# Side-chain preferences at a minibinder's interface with a Pieridae C2H2-type domain

An arginine stands on one of the target's helices, next in sequence to a histidine, and brings a positive charge to a site that also takes in strands and loops. The target, a C2H2-type domain-containing protein from Pieridae butterflies, was paired with an 85-residue minibinder. All structures and binding effects described here were computed, and none was measured in a laboratory.

Target sequence: MIPALRRPKVLTSNNSPIKFMILTLKNGKKLVVSSDSFHSIMNIEHKYNCMVCKTEFDFDDEHKANHKKLETHKQKLTLYPHKEDFEENLIRQLDTETCYCTICGVSLSTHSLMRHLSAGVHKMELIKAKNRAYTYKPLE

Starting binder sequence: GDVEELQRLLPGFSKADFNPQFRMQLADFLPESVMDRLPEDARRVRFVKEDGQWFAKLYDYNGNLLEKMPLSRFVEIVRKGLAAQ

Predicted starting complex, target first:
């Protein structure tokens, strides 16, 4: 599977508790998504779930930051890259039945993927990801 | 049962969507008339099976559980919302 992205970069904003990443597509276009979404980490009932690792861990920032740095986690991200065919929609295929959408930070059945991609809420989140790329300054 | 009835009411809905590992967006498959009948902040749903019975667990955007209801009640909310369009 050919990865859709080049070098991701963490962004920080004085006015946002959410950490963001700049993602660059093969065609050079940029998207800004939350770091948690890029790492496939979802909060479910006050616990973190990593979808690429299929693990659950405590709802605290230190555990989450440590999980993102694990070599096993990084390997899983490369094993389940964003598929080129879905371009800017940022879809990981986790298995034959399961997809993960980085734009929306959700998991869904492969059967329902086309419904999700055509949905207004997905399209709006994609617009937001594109707009963030125009408004965020590089940080050092 | 309630799963089949939901599929009948929402033809794009799949039995594969009844997987507790999925946290799906309600707006992917529900019209506004149904969304208006759910808790105001409801954005995501998981379907879970407990003791042979299906439940819909509704979440806000941050993953906080807003409501857990029997699937039969979720189906009735969908039916009423569709009838109201």
């Amino acid at each position: 599977m050919i990865p859709a992205l080049r070098r991701p970069k963490v962004l920080t904003s004085n006015n946002s508790p959410i950490k963001f990443m700049i993602l660059t597509l093969k065609n050079g276009k940029k998207l800004v998504v939350s770091s948690d979404s890029f790492h496939s980490i979802m909060n479910i009932e006050h616990k973190y779930n990593c979808m690429v690792c299929k693990t659950e861990f405590d709802f605290d920032d230190e555990h989450k930051a440590n999980h993102k740095k694990l070599e096993t986690h990084k390997q899983k991200l490369t094993l389940y890259p964003h598929k080129e065919d879905f371009e800017e929609n940022l879809i990981r295929q986790l298995d034959t039945e399961t997809c993960y959408c980085t734009i929306c930070g959700v998991s869904l059945s492969t059967h329902s993927l086309m419904r999700h991609l055509s949905a207004g809420v997905h399209k709006m989140e994609l617009i937001k990801a594109k707009n963030r790329a125009y408004t965020y300054k590089p940080l050092e | 049962g309630d799963v089949e009835e939901l599929q009948r009411l929402l033809p794009g809905f799949s039995k594969a969507d009844f997987n507790p590992q999925f946290r799906m967006q309600l707006a992917d498959f529900l019209p506004e008339s149904v969304m208006d009948r759910l808790p105001e902040d409801a954005r995501r749903v998981r379907f879970v099976k407990e003791d042979g019975q299906w439940f819909a667990k509704l979440y806000d955007y941050n993953g906080n559980l807003l409501e857990k209801m029997p699937l039969s009640r979720f189906v009735e909310i969908v039916r009423k919302g569709l009838a109201a369009q």

In the starting model, the binder's first strand lay against target Ser107, and its Asp17 formed a salt bridge with that helical arginine, Arg115. Its second and third strands reached target Glu45. Each step edited the current lead, the best design up to that point, and was compared with it.

## The first strand and its flanking loops

Step 1, Q25R, brought a large predicted loss. Binder Gln25, on the first strand, had packed against target Cys104, Val106 and Val121, whereas the arginine variant could not be placed reliably. A long, charged side chain probably suited this nonpolar patch poorly.

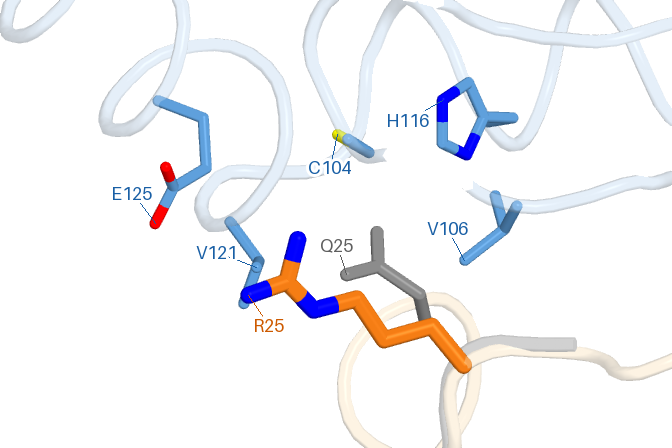
Q25R near target Cys104, Val106 and Val121, with the old side chain gray, the new one orange and target residues blue. In every panel, a dashed line is a polar contact in that particular model; a bond that most other predictions lack is treated as absent in the text.

With F22H in step 2, predicted affinity decreased. The binder's loop residue Phe22 had rested on target Thr98, Ser107, Leu108 and Ser109. Histidine added hydrogen bonds to Thr98 and the Ser109 backbone but lost the Ser107 packing, and binder Ala27 left target Val121. The polar contacts apparently did not repay the lost packing.

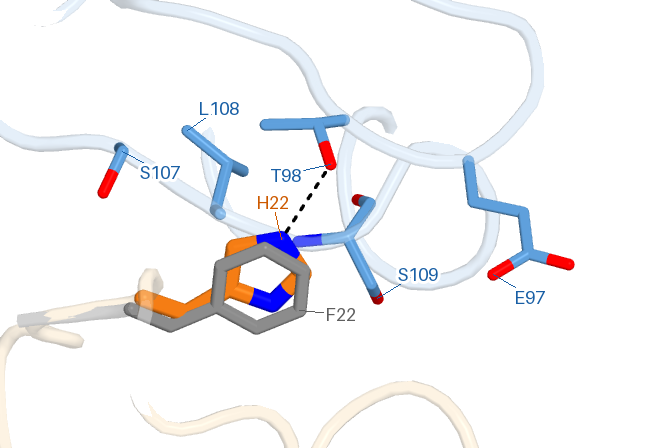
F22H beside target Thr98, Ser107, Leu108 and Ser109.

Step 3 combined R23Y/Q25A/F29H/R44I and was predicted to destabilize the complex severely. In the lead, binder Arg23 lay on target Met42 and Ile44, Gln25 on the valine patch, Phe29 on Arg115 and Arg44 on Val106. No dependable pose emerged, so no single edit could be blamed.

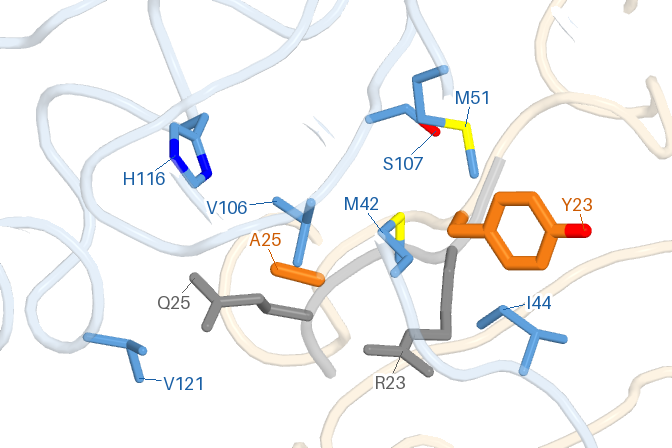
R23Y and Q25A with target Met42, Ile44, Val106 and Val121.

In step 4, F22Y/Q25F/D28Q/G63Y made the modelled interaction much weaker. The edits enlarged two packing residues and replaced two loop residues: Asp28, hydrogen-bonded to target His116, and Gly63, paired backbone to backbone with target Glu45. Crowding was a possible cause, but the variant's placement was too uncertain to tell.

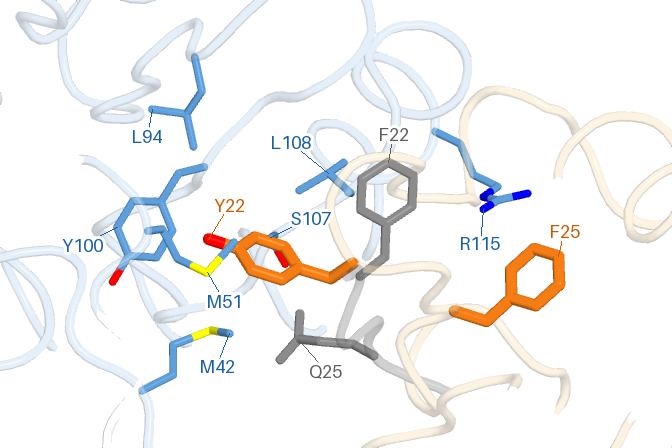
F22Y and Q25F, laid onto the earlier design's pose, near target Ser107, Leu108 and Arg115.

A16L, in step 5, gave a predicted loss. Binder Ala16 had only grazed target Ser109 from its loop, and leucine merely brushed Ser109 and His111. Binder Ala27 again lost target Val121, although these small changes did not clearly explain the result.

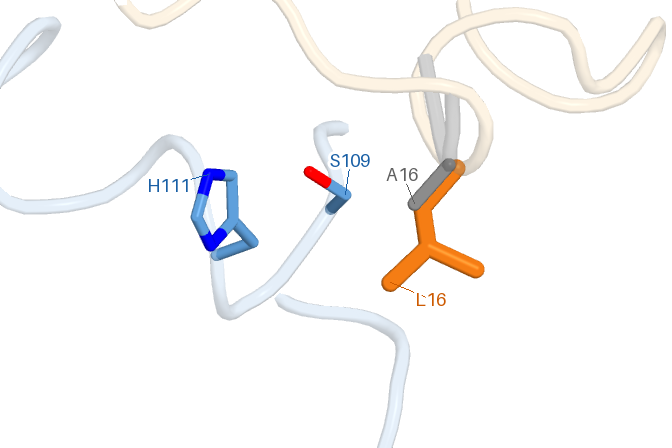
A16L next to target Ser109 and His111.

Step 6, Q25V, yielded a predicted gain and became the current lead. Valine kept the packing on target Val106 and Val121 but no longer reached Cys104. Binder Ala27 also lost Val121, and binder Arg44 its hydrogen bond to the Cys104 backbone. A compact side chain that favors strands may have fitted well enough to offset these losses.

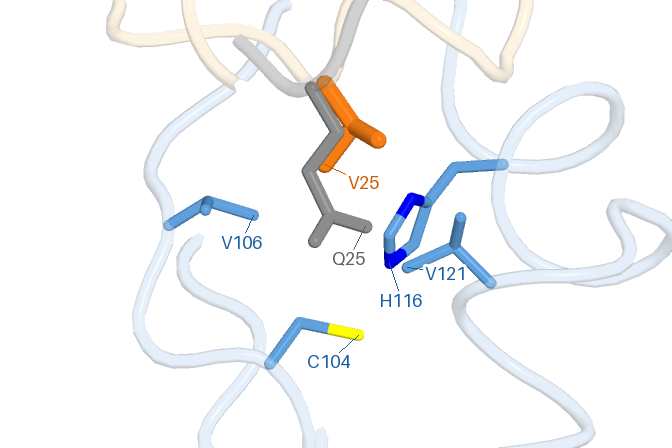
Q25V among target Cys104, Val106, His116 and Val121.

## The outer loops and the helical face

Predicted affinity decreased in step 7, with Y61D. The binder's loop residue Tyr61 had lightly touched target Glu125, and aspartate made no lasting contact. Repulsion between the acids may have contributed, outweighing new hydrogen bonds from binder Arg23 and Arg44 to the backbone of target Gly105 and Cys104.

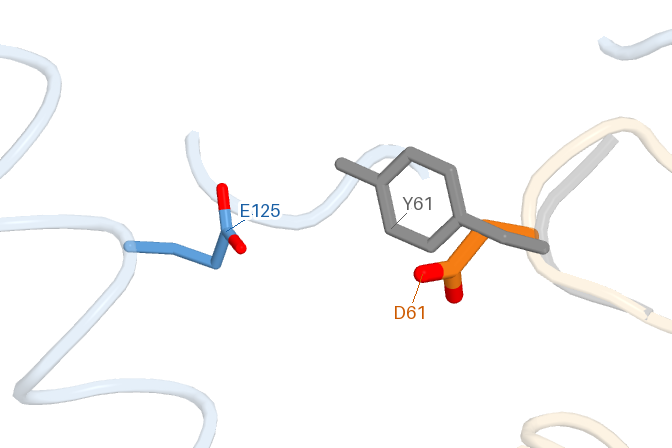
Y61D and target Glu125.

Step 8, A16L/D17I/F29E/L65Y, was predicted to be highly damaging. Isoleucine could not reproduce binder Asp17's hydrogen bonds to target Ser109 and Ser112 or its salt bridge to Arg115. Also replaced were the ring lying on target Arg115 and the leucine on target Glu45. With no credible pose, these effects could not be separated.

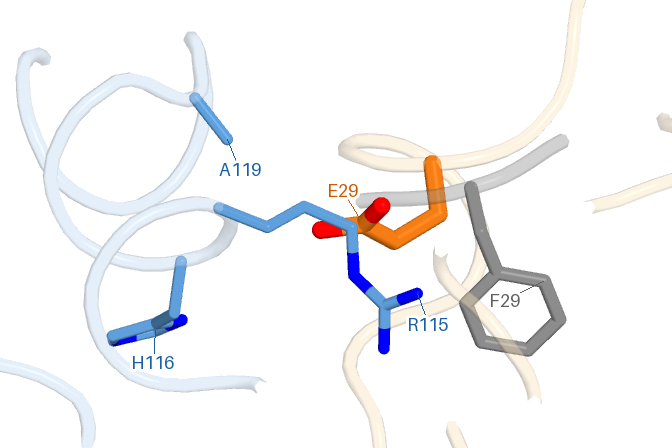
F29E, laid onto the earlier design's pose, beside target Arg115, His116 and Ala119.

A large predicted loss followed D28Y/Y61N in step 9. Binder Asp28 had both packed on and hydrogen-bonded to target His116, whereas Tyr61 was peripheral. Exchanging that small acid for a bulky ring was a plausible cause, though the variant gave no reliable complex to inspect.

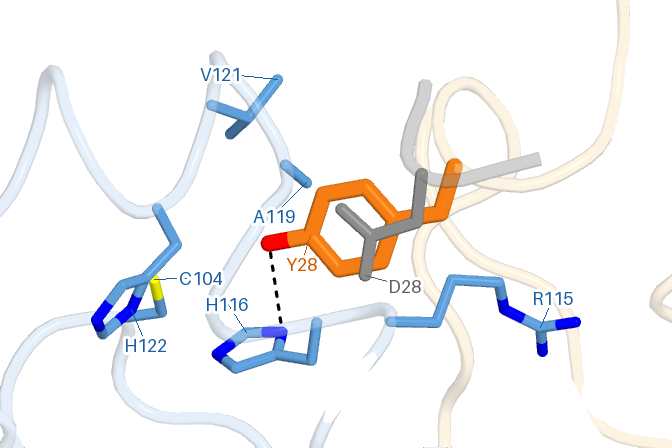
D28Y near target Arg115, His116 and Val121.

## The edge of the target strand

In step 10, F22W/Y61L sharply decreased predicted affinity. Tryptophan reached target Glu97 and hydrogen-bonded to Thr98, while binder Leu61 made no steady contact. Binder Arg23 gained packing on target Met42 and Ile44 but lost its backbone hydrogen bonding to Ser107, and binder Val25 left target Val121. The larger ring may have levered the first strand out of place.

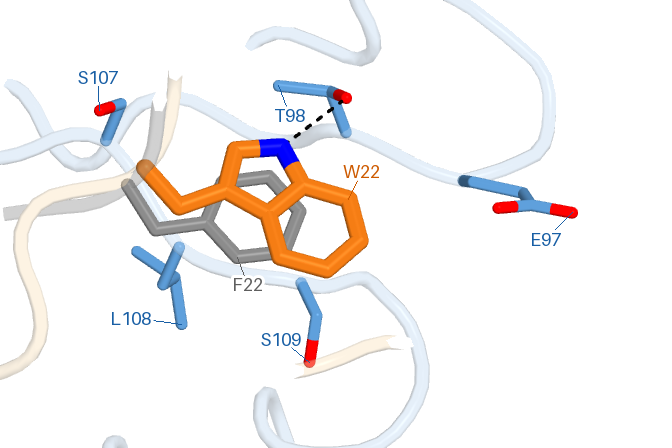
F22W with target Glu97, Thr98, Ser107 and Leu108.

The modelled interaction became far weaker in step 11, with F22Q/Y59I/Y61F/G63Q. Besides the ring at binder position 22, the edits removed Tyr59, which packed on target Ile44 and Glu45 from the third strand and hydrogen-bonded to the latter. Gly63, another partner of that glutamate, went too. The pose was unresolved, leaving the cause open.

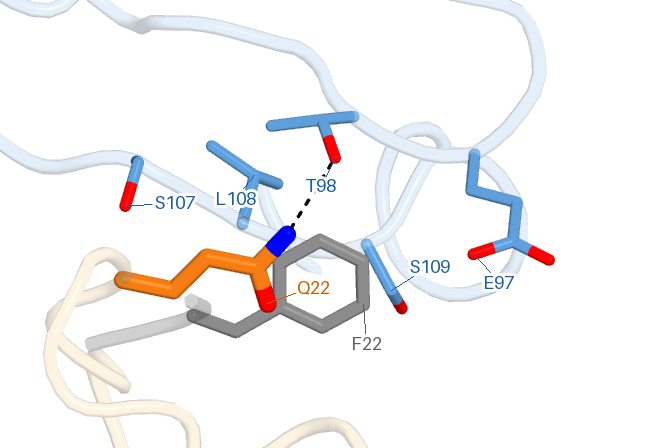
F22Q beside target Thr98, Ser107, Leu108 and Ser109.

Step 12, R23H/R44I, was predicted to stabilize the complex, and both edits entered the lead. His23 gave up arginine's hydrogen bond to the backbone of target Asn43, but packed on Met42, Ile44 and Met51 while staying paired with Ser107. Binder Ile44, on the second strand, only skimmed target Val106, where arginine had packed. A ring against the hydrophobic cluster was the likelier benefit, although neither edit was tested alone.

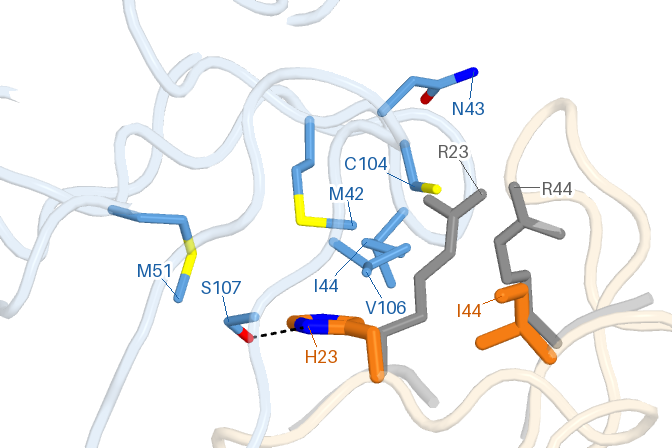
R23H and R44I with target Met42, Ile44, Met51, Val106 and Ser107.

## The loops facing Arg115 and His116

Step 13, S14E/Q21N/F29Y/N62Y, produced a predicted loss. Binder Glu14 added a hydrogen bond to target His111, and Tyr29 one to Ser112, while positions 21 and 62 kept their backbone bonds to target Ser107 and Asn43. However, target Arg115 lost its hydrogen bond to binder Gly12 and its salt bridge to Asp17, which may have cost more than the additions supplied.

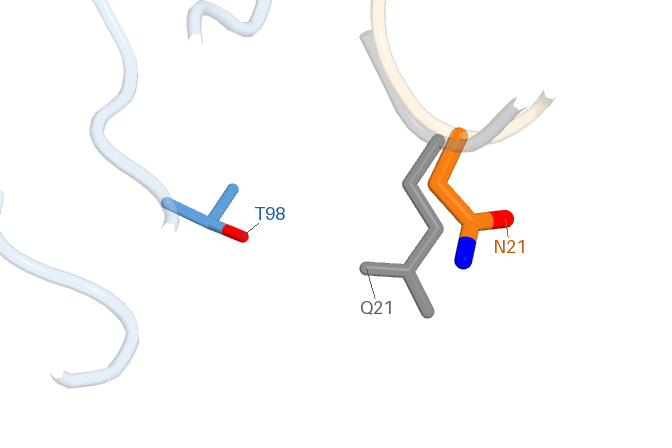
Q21N near target Thr98.

F13V/Q21N/D28I/F29I, in step 14, was predicted to be severely damaging. Binder Phe13 had been marginal and Gln21 had bonded through its backbone, but Asp28 and Phe29 had engaged target His116 and Arg115 directly. Isoleucines offered neither a hydrogen-bonding side chain nor an aromatic face. That explanation remained tentative, since no trustworthy pose was obtained.

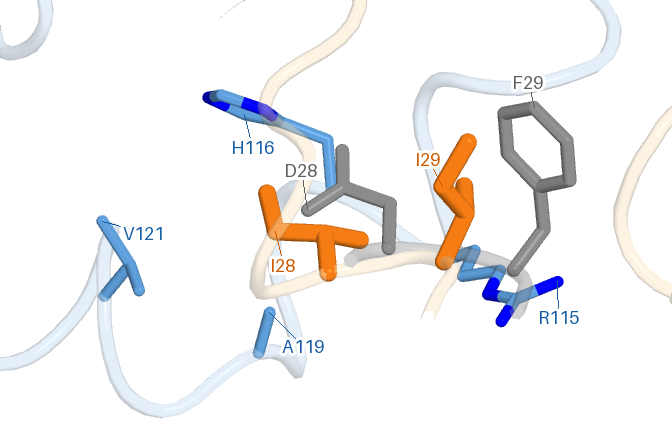
D28I and F29I facing target Arg115, His116, Ala119 and Val121.

## The hydrophobic cluster and the rim

With F22N/H23Y/V25N/D51G in step 15, predicted affinity increased, and the whole set was carried forward. Binder Tyr23 retained the packing on target Met42, Ile44 and Met51 and the pairing with Ser107. Asn22 packed only on target Leu108, Asn25 lightly touched the valine patch, and binder position 51 stayed off the interface.

Binder Met24 now reached target Leu108, and Gln21 and Asp17 gained hydrogen bonds to target Lys54 and Ser112, although the salt bridges from binder Asp17 and Arg46 lapsed. The smaller residue at 22 may have let its neighbors settle, but no edit was isolated. Tyr23 had also appeared in step 3, so its effect could not be judged apart from its companions.

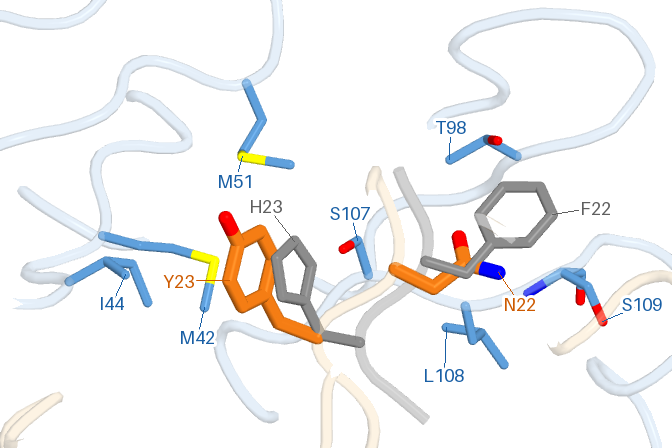
H23Y and F22N with target Met42, Ile44, Met51, Ser107 and Leu108.

Step 16, N19Y/G63Y, led to a large predicted loss. Binder Tyr19 packed on target Glu97, which asparagine had barely reached, and Tyr63 on target Met42 and Ile44, keeping its backbone bond to Glu45. Yet the pose shifted, and binder Tyr23 lost target Met51 and part of its bonding to Ser107. The new ring at 63 may have competed with Tyr23 for the same surface.

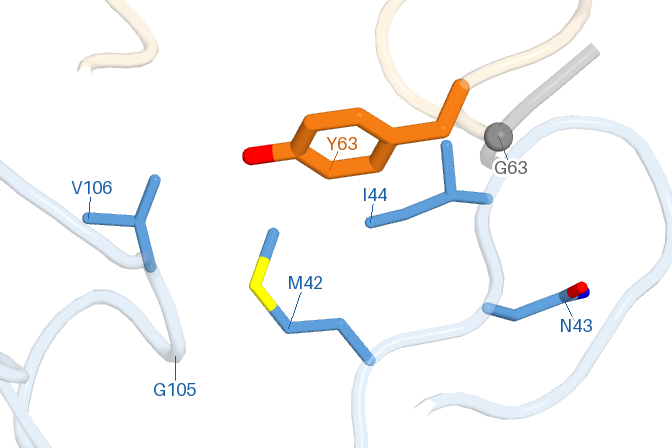
G63Y near target Met42, Asn43 and Ile44.

G12Q/N19Q, in step 17, was predicted to be tolerated without clear benefit, and the lead stood. Both loop positions had been marginal; Gln12 now packed on and hydrogen-bonded to target Arg115, and Gln19 bonded to the backbone of target Glu97. The Asp17 salt bridge returned, but contacts with target Lys54 and Met51 disappeared, suggesting an even exchange.

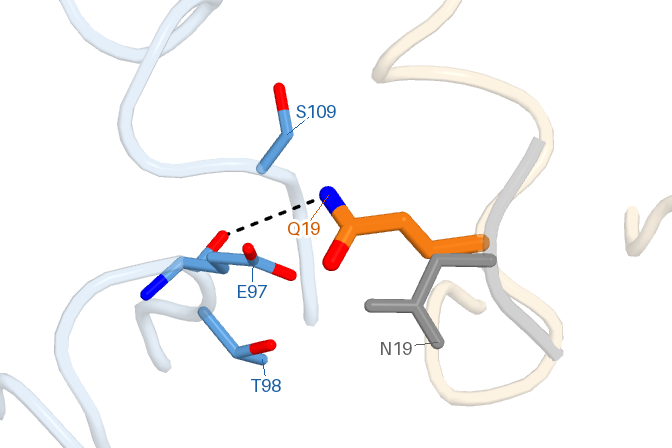
N19Q beside target Glu97, Thr98 and Ser109.

Step 18, N64I, left predicted affinity essentially unchanged and was not retained. The binder's loop residue Asn64 had scarcely touched target His46, and isoleucine made no persistent contact. Binder Gln21 lost target Lys54, and Phe29 lost Ser112, at no evident cost.

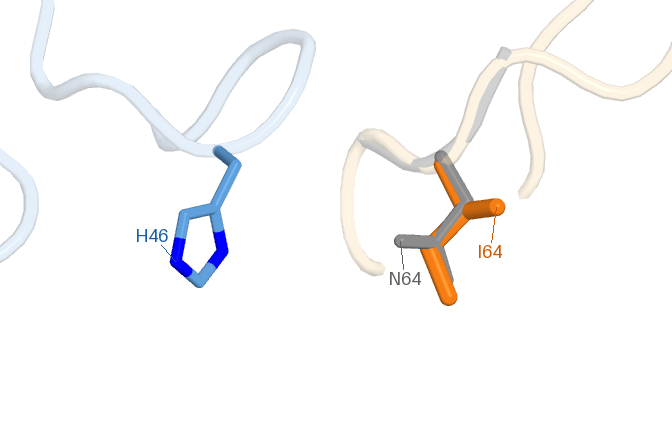
N64I and target His46.

In step 19, R43L was predicted to be neutral, so the lead was kept. Neither side chain at this second-strand position contacted the target steadily. Binder Asp17 regained its salt bridge to target Arg115 while Phe29 left Ser112, with little net effect.

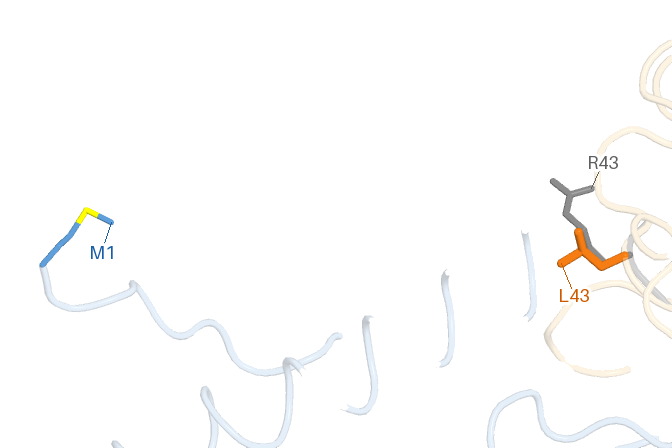
R43L and target Met1.

## What the target asks of a binder

The best design overall came from step 15 and carried F22N/R23Y/Q25N/R44I/D51G relative to the start. It showed a large predicted gain over the starting binder, and its interface was modelled with confidence.

Final binder sequence: GDVEELQRLLPGFSKADFNPQNYMNLADFLPESVMDRLPEDARIVRFVKEGGQWFAKLYDYNGNLLEKMPLSRFVEIVRKGLAAQ

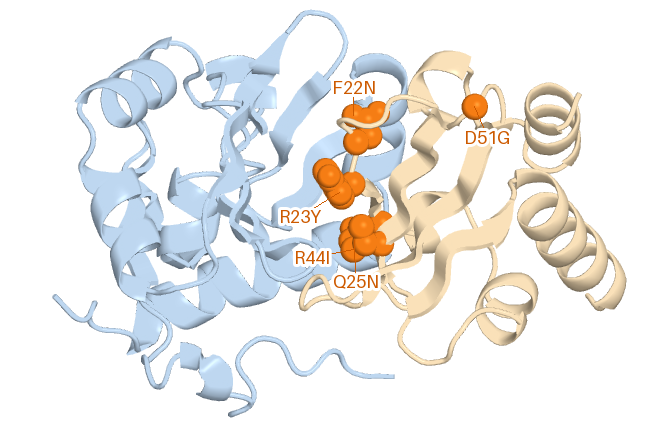
The final complex, with the target pale blue, the binder pale orange and side chains that differ from the start as orange spheres.

The predictions favored a first strand paired with target Ser107, with a ring at binder position 23, histidine or tyrosine, against target Met42, Ile44 and Met51. Position 25 suited a compact side chain beside target Val106 and Val121: valine helped on its own, and asparagine served in combination. Asn22 and Met24 together covered target Leu108, so a ring at 22 was not essential.

On the helical face, the favored designs kept binder Asp17 bonded to target Ser109, Asp28 to His116, and aromatic Phe29 against Arg115. At target Glu45 they kept the positive charge of Lys57, the hydrogen bond of Tyr59, the packing of Leu65 and the backbone bond of Gly63. Support for these positions was indirect, because none was edited alone.

The predictions argued against arginine at binder position 25, histidine at 22, leucine at 16 and aspartate at 61. From combined edits only, they also discouraged tryptophan at 22 and replacing Asp28 or Gly63. Above all, they gave no reason to add contacts at the rim at the expense of the pairing with target Ser107 or the packing beside it.